# Editing a minibinder against 2-amino-4-hydroxy-6-hydroxymethyldihydropteridine pyrophosphokinase

The target was 2-amino-4-hydroxy-6-hydroxymethyldihydropteridine pyrophosphokinase from Bacteroidota.

Target sequence: MKINQVYLGLGSNLGNRQENLNMARLQISQNVGSIIAQSAIYETAAWGLKEQNDFLNQVICVSTKLQPLEVLAAVLAVELAMGRKRDLKWGARLIDIDVLYYNNEIIQLPELVVPHPFIQERRFVLAPLAEIAGALLHPQLQLSNAQLLEVCADTSEVRKKQ

Starting binder: SAEELKRRAIELMDELDEVSDEFVDRFADAAGTPLGLAFLFTRKMARYAVQALEASDPRDARAFRAKLRELRRLIDRLREILEELEAEQ

Computed backbone of the complex, before any changes:
Amino acid sequence: MKINQVYLGLGSNLGNRQENLNMARLQISQNVGSIIAQSAIYETAAWGLKEQNDFLNQVICVSTKLQPLEVLAAVLAVELAMGRKRDLKWGARLIDIDVLYYNNEIIQLPELVVPHPFIQERRFVLAPLAEIAGALLHPQLQLSNAQLLEVCADTSEVRKKQ
Amino acid sequence: SAEELKRRAIELMDELDEVSDEFVDRFADAAGTPLGLAFLFTRKMARYAVQALEASDPRDARAFRAKLRELRRLIDRLREILEELEAEQ
């Protein structure tokens, strides 16, 4: 019986963002696997081409028996279920759940690229990731998440929420 | 112009949200079917394309337009899947 370690990035900038993260973690624990580590929640100013609310972001580590595409399908189902529950305009993006790492594997499929292609470019991913998996090596870049955070070109302010 | 490219990106981001909400509103029960899964996978790739645009400088017009074309392509495929789902009703 093989147990896999999967790192998931969670993000929400719509509605009750804290409640959305809490519900996402609950749904993940029921549909993907046991949460064995979770970062603090970080707040990042909305940066992009249009005005948006600030994001709350979190990284969690999940212990699962699911294969990579099964993890993807399960997290997409969680995103969908949460969108249906809210009846809000743009409810489909109430929560974003991204697969960051699957074990130490490199996966390049039309549906799934692991490690997530933007890990090294996003401080809002790296800060929480470095908190709970700072020593974990990115299998392609051969740098730890702590090292990736130190050299990250993204200067966006990321504030740990307390 | 960079301002024109930014406006086009915002329009595509809004279109992605509209297509996504249509799936949620009308076809959520089909999510476990092959077409439903294809929609969800394609939508996730479109969200990644949005993230790439949000990290980009529209003054680098050539690179920015390439990302717009990728997002356009993905949204077009999402609409095609919605048409197929509607035909199955």
């Amino acid at each position: 019986m093989k147990i896999n370690q999967v790192y998931l990035g969670l993000g929400s900038n719509l509605g009750n963002r804290q409640e959305n993260l809490n519900m996402a973690r609950l749904q993940i624990s029921q549909n993907v696997g046991s949460i064995i580590a979770q970062s603090a929640i970080y707040e990042t100013a909305a940066w992009g081409l249009k005005e948006q609310n600030d994001f709350l972001n979190q990284v969690i580590c999940v212990s699962t028996k699911l294969q990579p595409l099964e993890v993807l399908a399960a997290v997409l189902a969680v995103e969908l279920a949460m969108g249906r529950k809210r009846d809000l305009k743009w409810g489909a993006r109430l929560i974003d759940i991204d697969v960051l790492y699957y074990n130490n594997e490199i996966i390049q499929l039309p549906e799934l690229v692991v490690p997530h292609p933007f890990i090294q470019e996003r401080r809002f991913v790296l800060a929480p990731l470095a908190e709970i998996a700072g020593a974990l090596l990115h299998p392609q870049l051969q740098l730890s998440n702590a090292q990736l955070l130190e050299v990250c070109a993204d200067t966006s302010e990321v504030r740990k929420k307390q | 112009s960079a301002e024109e490219l930014k406006r086009r990106a915002i329009e595509l981001m809004d279109e992605l949200d509209e297509v996504s909400d249509e799936f949620v509103d009308r076809f959520a029960d089909a999510a476990g079917t092959p077409l439903g899964l294809a929609f969800l996978f394609t939508r996730k790739m479109a969200r990644y394309a949005v993230q790439a645009l949000e990290a980009s400088d529209p003054r680098d017009a050539r690179a920015f337009r390439a990302k717009l074309r990728e997002l356009r392509r993905l949204i077009d495929r999402l609409r095609e899947i919605l048409e197929e789902l509607e035909a199955e009703q």

All structures and binding outcomes here came from computation, and none was measured.

## Helix 2 against the target's Phe118 and Leu76

The first mutant put isoleucine in place of binder Ala55, which only grazed the target's Arg122. Predicted affinity increased, and this became the current lead. Ile55 rested against the target's Phe118 and Glu121, while binder Gln51 gained hydrogen bonds to target Asp98 and His116. The larger hydrophobic side chain probably covered surface that alanine could not reach.

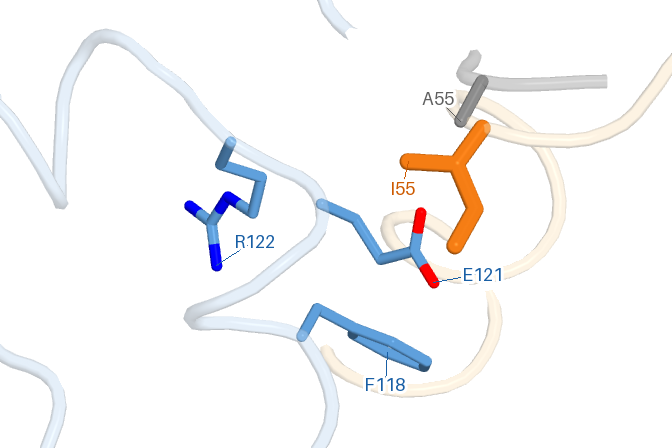
Isoleucine in place of binder Ala55 near target Phe118, Glu121 and Arg122, with the old side chain gray, the new one orange and target residues blue. Here and below, any dashes link polar atoms that lie close in one sampled model; the description keeps to bonds found in a majority of the models.

Next came methionine in place of binder Ala52 and phenylalanine in place of Ile55. Both old residues touched the target's Phe118, and Ile55 also met Glu121. The pair was predicted to impair binding severely. Met52 kept its contact, but Phe55 moved to target Arg122 and Phe124, and binder Gln51 lost its new hydrogen bonds. Crowding seemed likely, though either edit could have caused it.

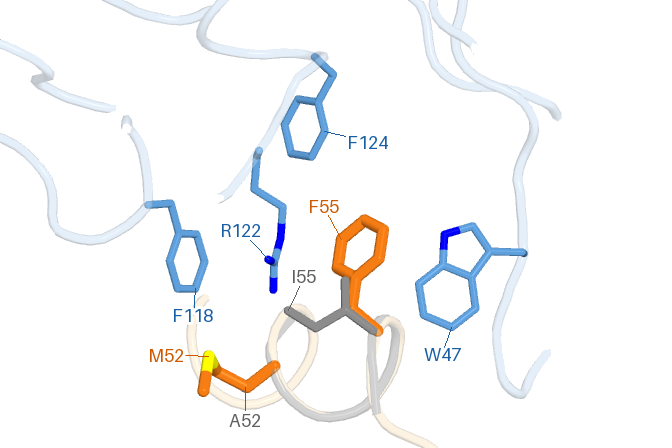
Methionine in place of binder Ala52 and phenylalanine in place of Ile55, overlaid near target Trp47, Phe118, Arg122 and Phe124.

Phenylalanine was then tried in place of binder Leu40, which leaned on the target's helical Leu76. This mutant was a poorer predicted binder. The ring reached target Leu72, Val75, Leu76, Glu79 and Trp90, but the pose shifted, and binder Asp17 and Glu18 lost touch with Trp90. The extra bulk apparently fitted only at the expense of contacts elsewhere.

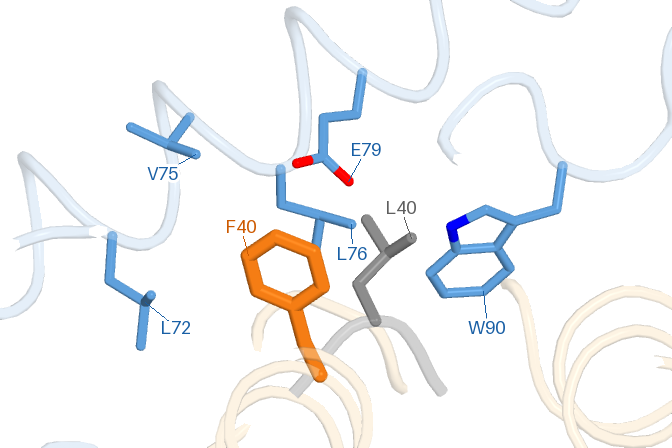
Phenylalanine in place of binder Leu40, with target Leu72, Val75, Leu76, Glu79 and Trp90.

## The target's Leu49 and Trp90 loops and the nearby helix

In binder helix 1, one mutant had tyrosine in place of Ala9 and serine in place of Ile10. Ala9 brushed the target's Leu49, while Ile10 lay against Leu49 and Lys50. Predicted affinity decreased. Tyr9 met Leu49, Ser10 had no lasting partner, and the binder adopted a different pose. Losing isoleucine's hydrophobic cover was a plausible cause, but so was adding the large ring.

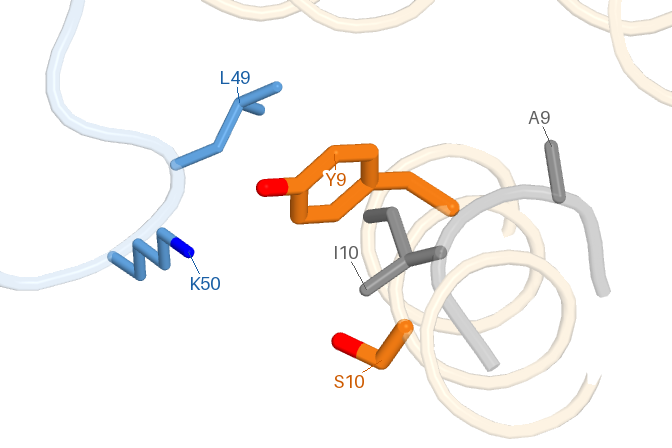
Tyrosine in place of binder Ala9 and serine in place of Ile10, beside target Leu49 and Lys50.

Glutamine in place of binder Glu18 altered a side chain that lay against the target's Trp90. The edit was predicted to be neutral, and the current lead stayed. Gln18 made no consistent contact, suggesting that neither the charge nor the brush with Trp90 contributed much.

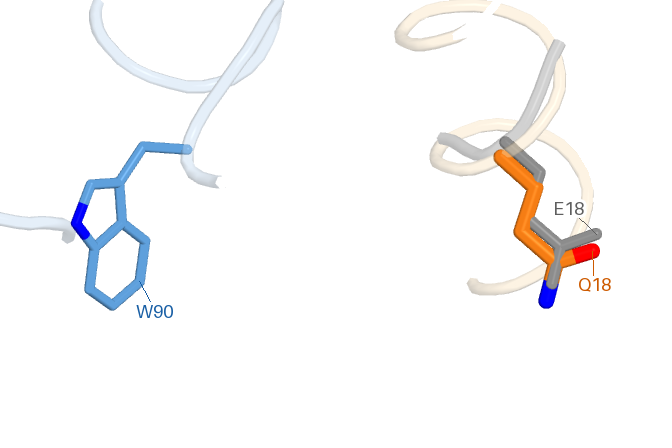
Glutamine in place of binder Glu18, beside target Trp90.

Proline went in place of binder Leu53, a helix 2 residue in light contact with the target's Leu49. The mutant was predicted to bind far more weakly. In a shifted pose, Pro53 only skimmed target Phe118, Glu121 and Arg122, and binder helix 1 lost contacts with Trp90 and Gly91. Proline cannot donate a backbone hydrogen bond, so it probably distorted helix 2.

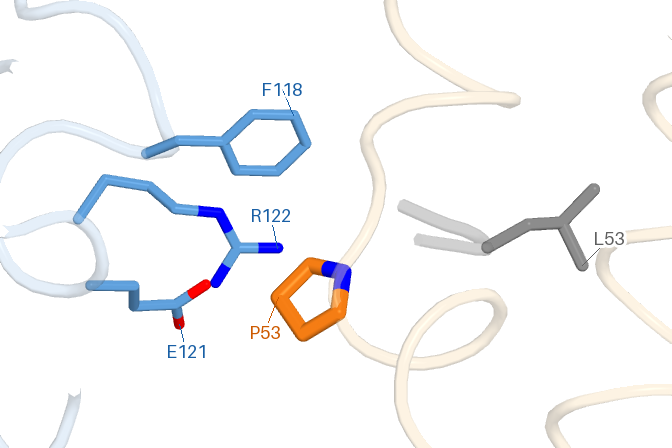
Proline in place of binder Leu53, overlaid near target Phe118, Glu121 and Arg122.

Another mutant combined leucine in place of binder Phe23, which touched the target's Leu80, with glutamate in place of Asp29, which formed a salt bridge with target Arg84. Together they were predicted to be deleterious. Leu23 still reached Leu80, but Glu29 lost the bridge despite keeping the charge. Its extra length may have misplaced the carboxylate, although the smaller side chain at 23 could also have mattered.

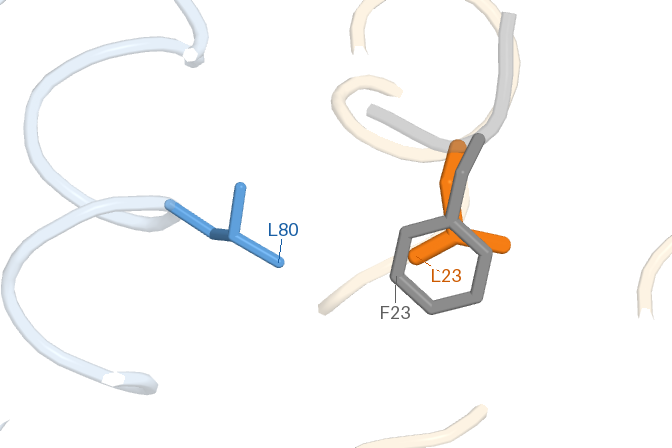
Leucine in place of binder Phe23, beside target Leu80.

Tyrosine in place of binder Leu40 revisited the contact with the target's Leu76. It was predicted to impair binding. Tyr40 reached the same residues as phenylalanine had and added a hydrogen bond to target Glu79. However, the pose shifted again, and binder Asp17 lost its salt bridge to target Arg93. Both results suggested that an aromatic ring was too bulky here.

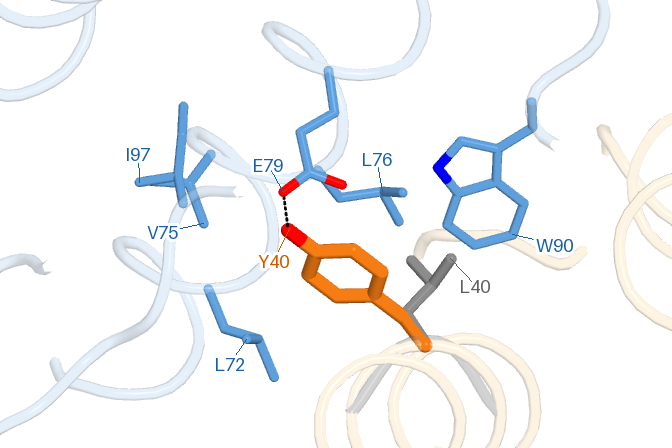
Tyrosine in place of binder Leu40, overlaid near target Leu72, Val75, Leu76, Glu79, Trp90 and Ile97.

## The target's Asp96 to Val99 strand and flanking loops

The following mutant carried glutamine in place of binder Met13 and tyrosine in place of Lys44. Met13 touched the target's Lys50. Lys44 lay against target Leu76, formed salt bridges with Glu79 and Asp98, and hydrogen-bonded to the Ile97 backbone. Predicted affinity increased greatly, and the mutant became the current lead.

Gln13 made only glancing contact with target Leu49 and Lys50. Tyr44 settled against target Leu72 and Leu76 and hydrogen-bonded to the Val99 backbone, while binder Arg47 took over the bridge to Glu79. Tyrosine plausibly suited a site with hydrophobic walls and an available backbone partner, though neither edit was tested alone.

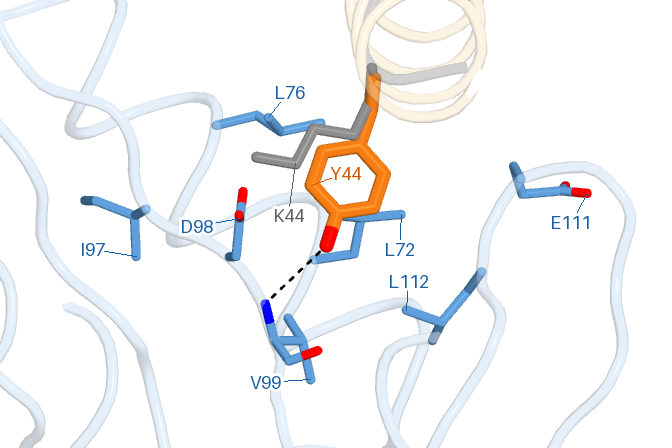
Tyrosine in place of binder Lys44, with target Leu72, Leu76, Ile97, Asp98, Val99, Glu111 and Leu112.

Tyrosine in place of binder Asp17 was paired with leucine in place of Ile55. Asp17 touched the target's Trp90 and formed a salt bridge with Arg93, while Ile55 met Phe118 and Glu121. Predicted affinity was essentially unchanged, so neither edit was kept. Tyr17 lay against Trp90 and Arg93 without the bridge, and Leu55 retained isoleucine's partners and added target Trp47. Both may have been fair substitutes, or their effects may have cancelled.

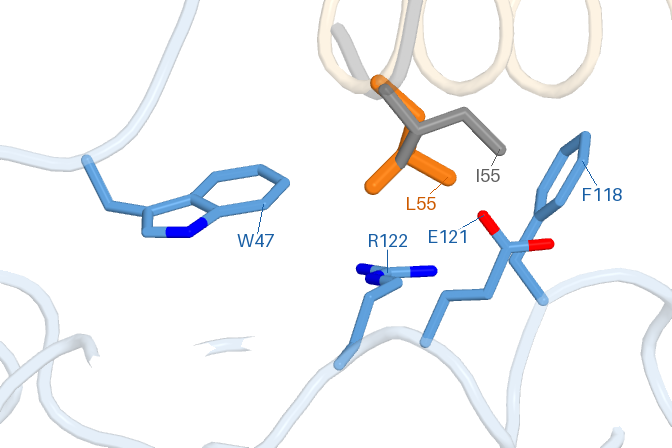
Leucine in place of binder Ile55, with target Trp47, Phe118, Glu121 and Arg122.

Valine was tested in place of binder Ala9, which in the current lead sat against the target's Leu49. The change was predicted to be neutral and was not retained. Val9 had no persistent target contact, so this position probably supplied little to the interface.

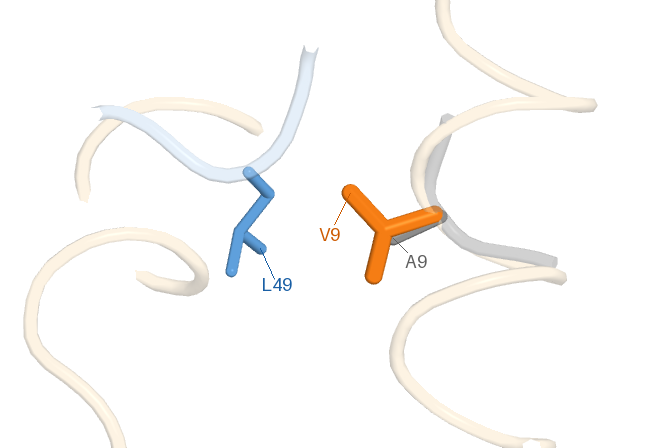
Valine in place of binder Ala9, beside target Leu49.

Phenylalanine in place of binder Tyr44 removed just the hydroxyl from the residue that touched the target's Leu72, Leu76 and Val99 backbone. The result was a much poorer predicted binder. Phe44 kept only Leu76, and binder Asp17 and Asp21 lost packing against target Trp90. Binder Arg43 and Arg47 also ended up near the like-charged target Arg93. The hydroxyl's hydrogen bond had probably held the ring, and the surrounding interface, in position.

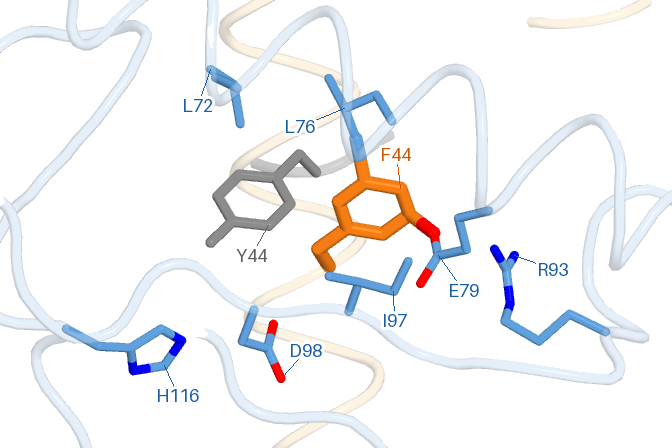
Phenylalanine in place of binder Tyr44, with target Leu72, Leu76, Glu79, Arg93, Ile97, Asp98 and His116.

Alanine in place of binder Arg47 came with methionine in place of Ile55. Arg47 formed salt bridges with the target's Glu79, Asp96 and Asp98 and hydrogen-bonded to the Ile97 backbone, while Ile55 touched Phe118 and Glu121. This mutant was predicted to bind more weakly. Met55 preserved its contacts, whereas Ala47 kept none. Leaving the acidic cluster without its arginine was the likelier cause, but the edits were not separated.

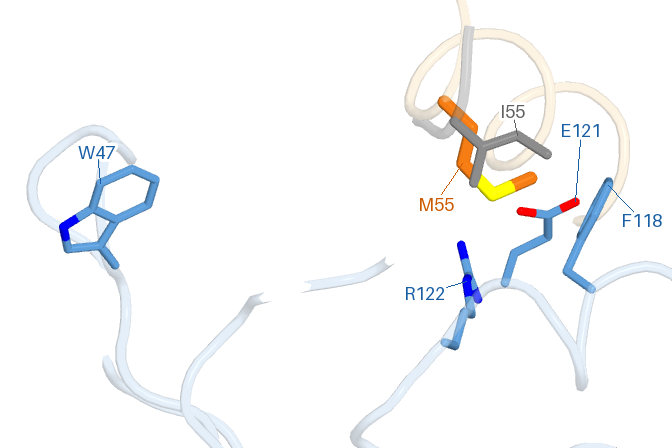
Methionine in place of binder Ile55, with target Trp47, Phe118, Glu121 and Arg122.

With methionine in place of binder Leu53, which now rested on the target's Leu49, predicted affinity held level and the current lead stayed. Met53 only brushed Leu49. That contact seemed minor, supporting the idea that proline had acted through the backbone.

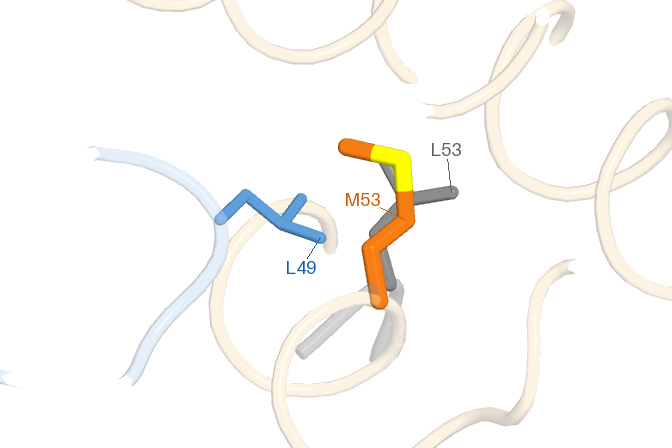
Methionine in place of binder Leu53, beside target Leu49.

## Helix 1 along the target's Leu80 to Ala92 stretch

Alanine went in place of binder Asp21, which touched the target's Trp90 and hydrogen-bonded to the backbone of Trp90, Gly91 and Ala92. The edit was predicted to be neutral and was set aside. Ala21 merely grazed target Leu88 and Gly91. The contacts did not explain why losing those bonds cost so little.

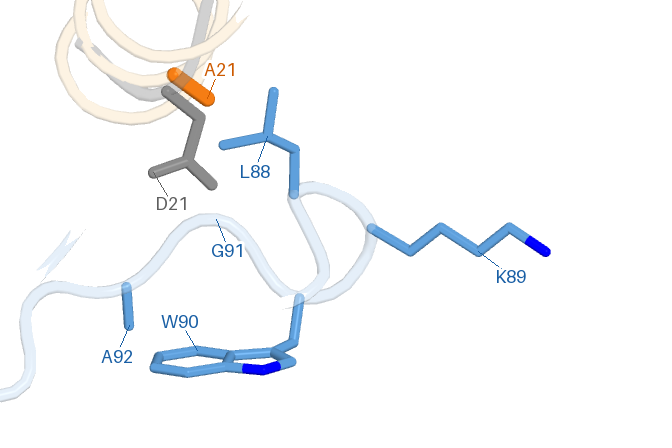
Alanine in place of binder Asp21, beside the target loop from Leu88 to Ala92.

Serine in place of binder Asp25 changed a residue with no regular target partner. The mutant was neither a better nor a poorer predicted binder, and the current lead remained. Ser25 found no partner either, as expected of a position outside the interface.

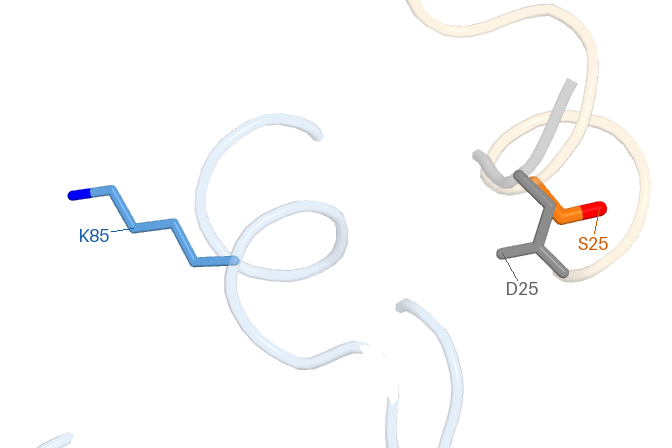
Serine in place of binder Asp25, near target Lys85.

Tryptophan in place of binder Glu18 was combined with serine in place of Val24. Glu18 touched the target's Trp90, and Val24 nestled against Leu80, Gly83, Arg84 and Ala92. Predicted affinity stayed about the same, and the edits were dropped. Trp18 made no stable contact, and Ser24 only skimmed Leu80 and Arg84. As with the earlier edits at 18 and 21, this part of helix 1 appeared tolerant.

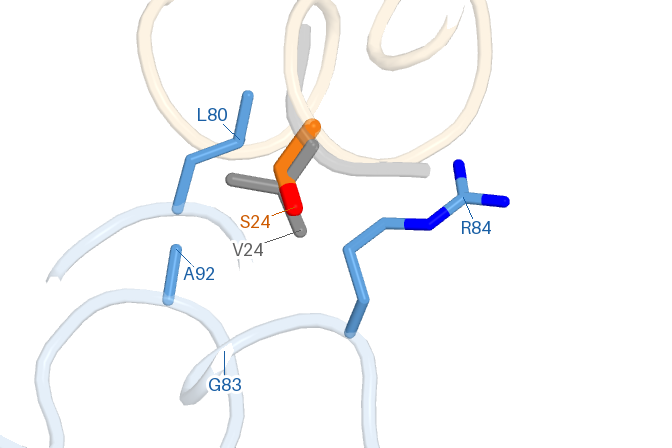
Serine in place of binder Val24, with target Leu80, Gly83, Arg84 and Ala92.

## The interface as a whole

The best design carried glutamine in place of Met13, tyrosine in place of Lys44 and isoleucine in place of Ala55. It was predicted to bind far more tightly than the starting binder, with a confidently modelled interface.

Final binder: SAEELKRRAIELQDELDEVSDEFVDRFADAAGTPLGLAFLFTRYMARYAVQALEISDPRDARAFRAKLRELRRLIDRLREILEELEAEQ

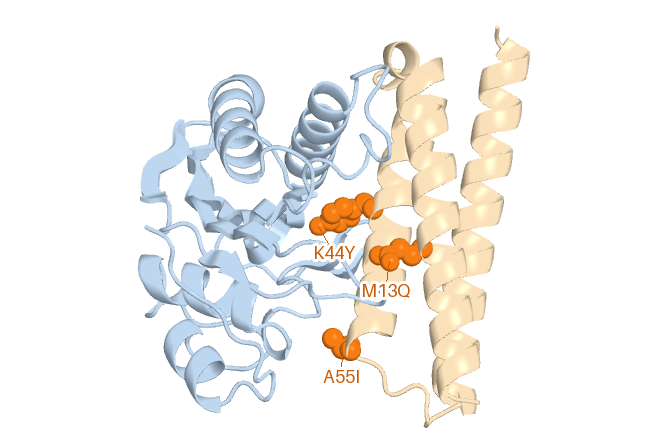
The final complex, with the target pale blue, the binder pale orange and the side chains that differ from the start as orange spheres.

The predictions favored an interface carried by binder helix 2. The clearest preference was for tyrosine at 44, with its ring against target Leu72 and Leu76 and its hydroxyl reaching the Val99 backbone. They also favored a medium-sized aliphatic residue at 55 beside target Phe118, and leucine over aromatic rings at 40. Arginine at 47, facing target Glu79, Asp96 and Asp98, looked worth keeping, although that evidence came from a paired edit.

On binder helix 1, paired edits likewise argued for keeping Ile10 against target Leu49, Phe23 against Leu80 and Asp29 opposite Arg84. Positions 18, 21 and 25 tolerated the substitutions tried. The predictions weighed most heavily against removing the hydroxyl of binder Tyr44, putting proline into helix 2, and enlarging positions 52 and 55 together.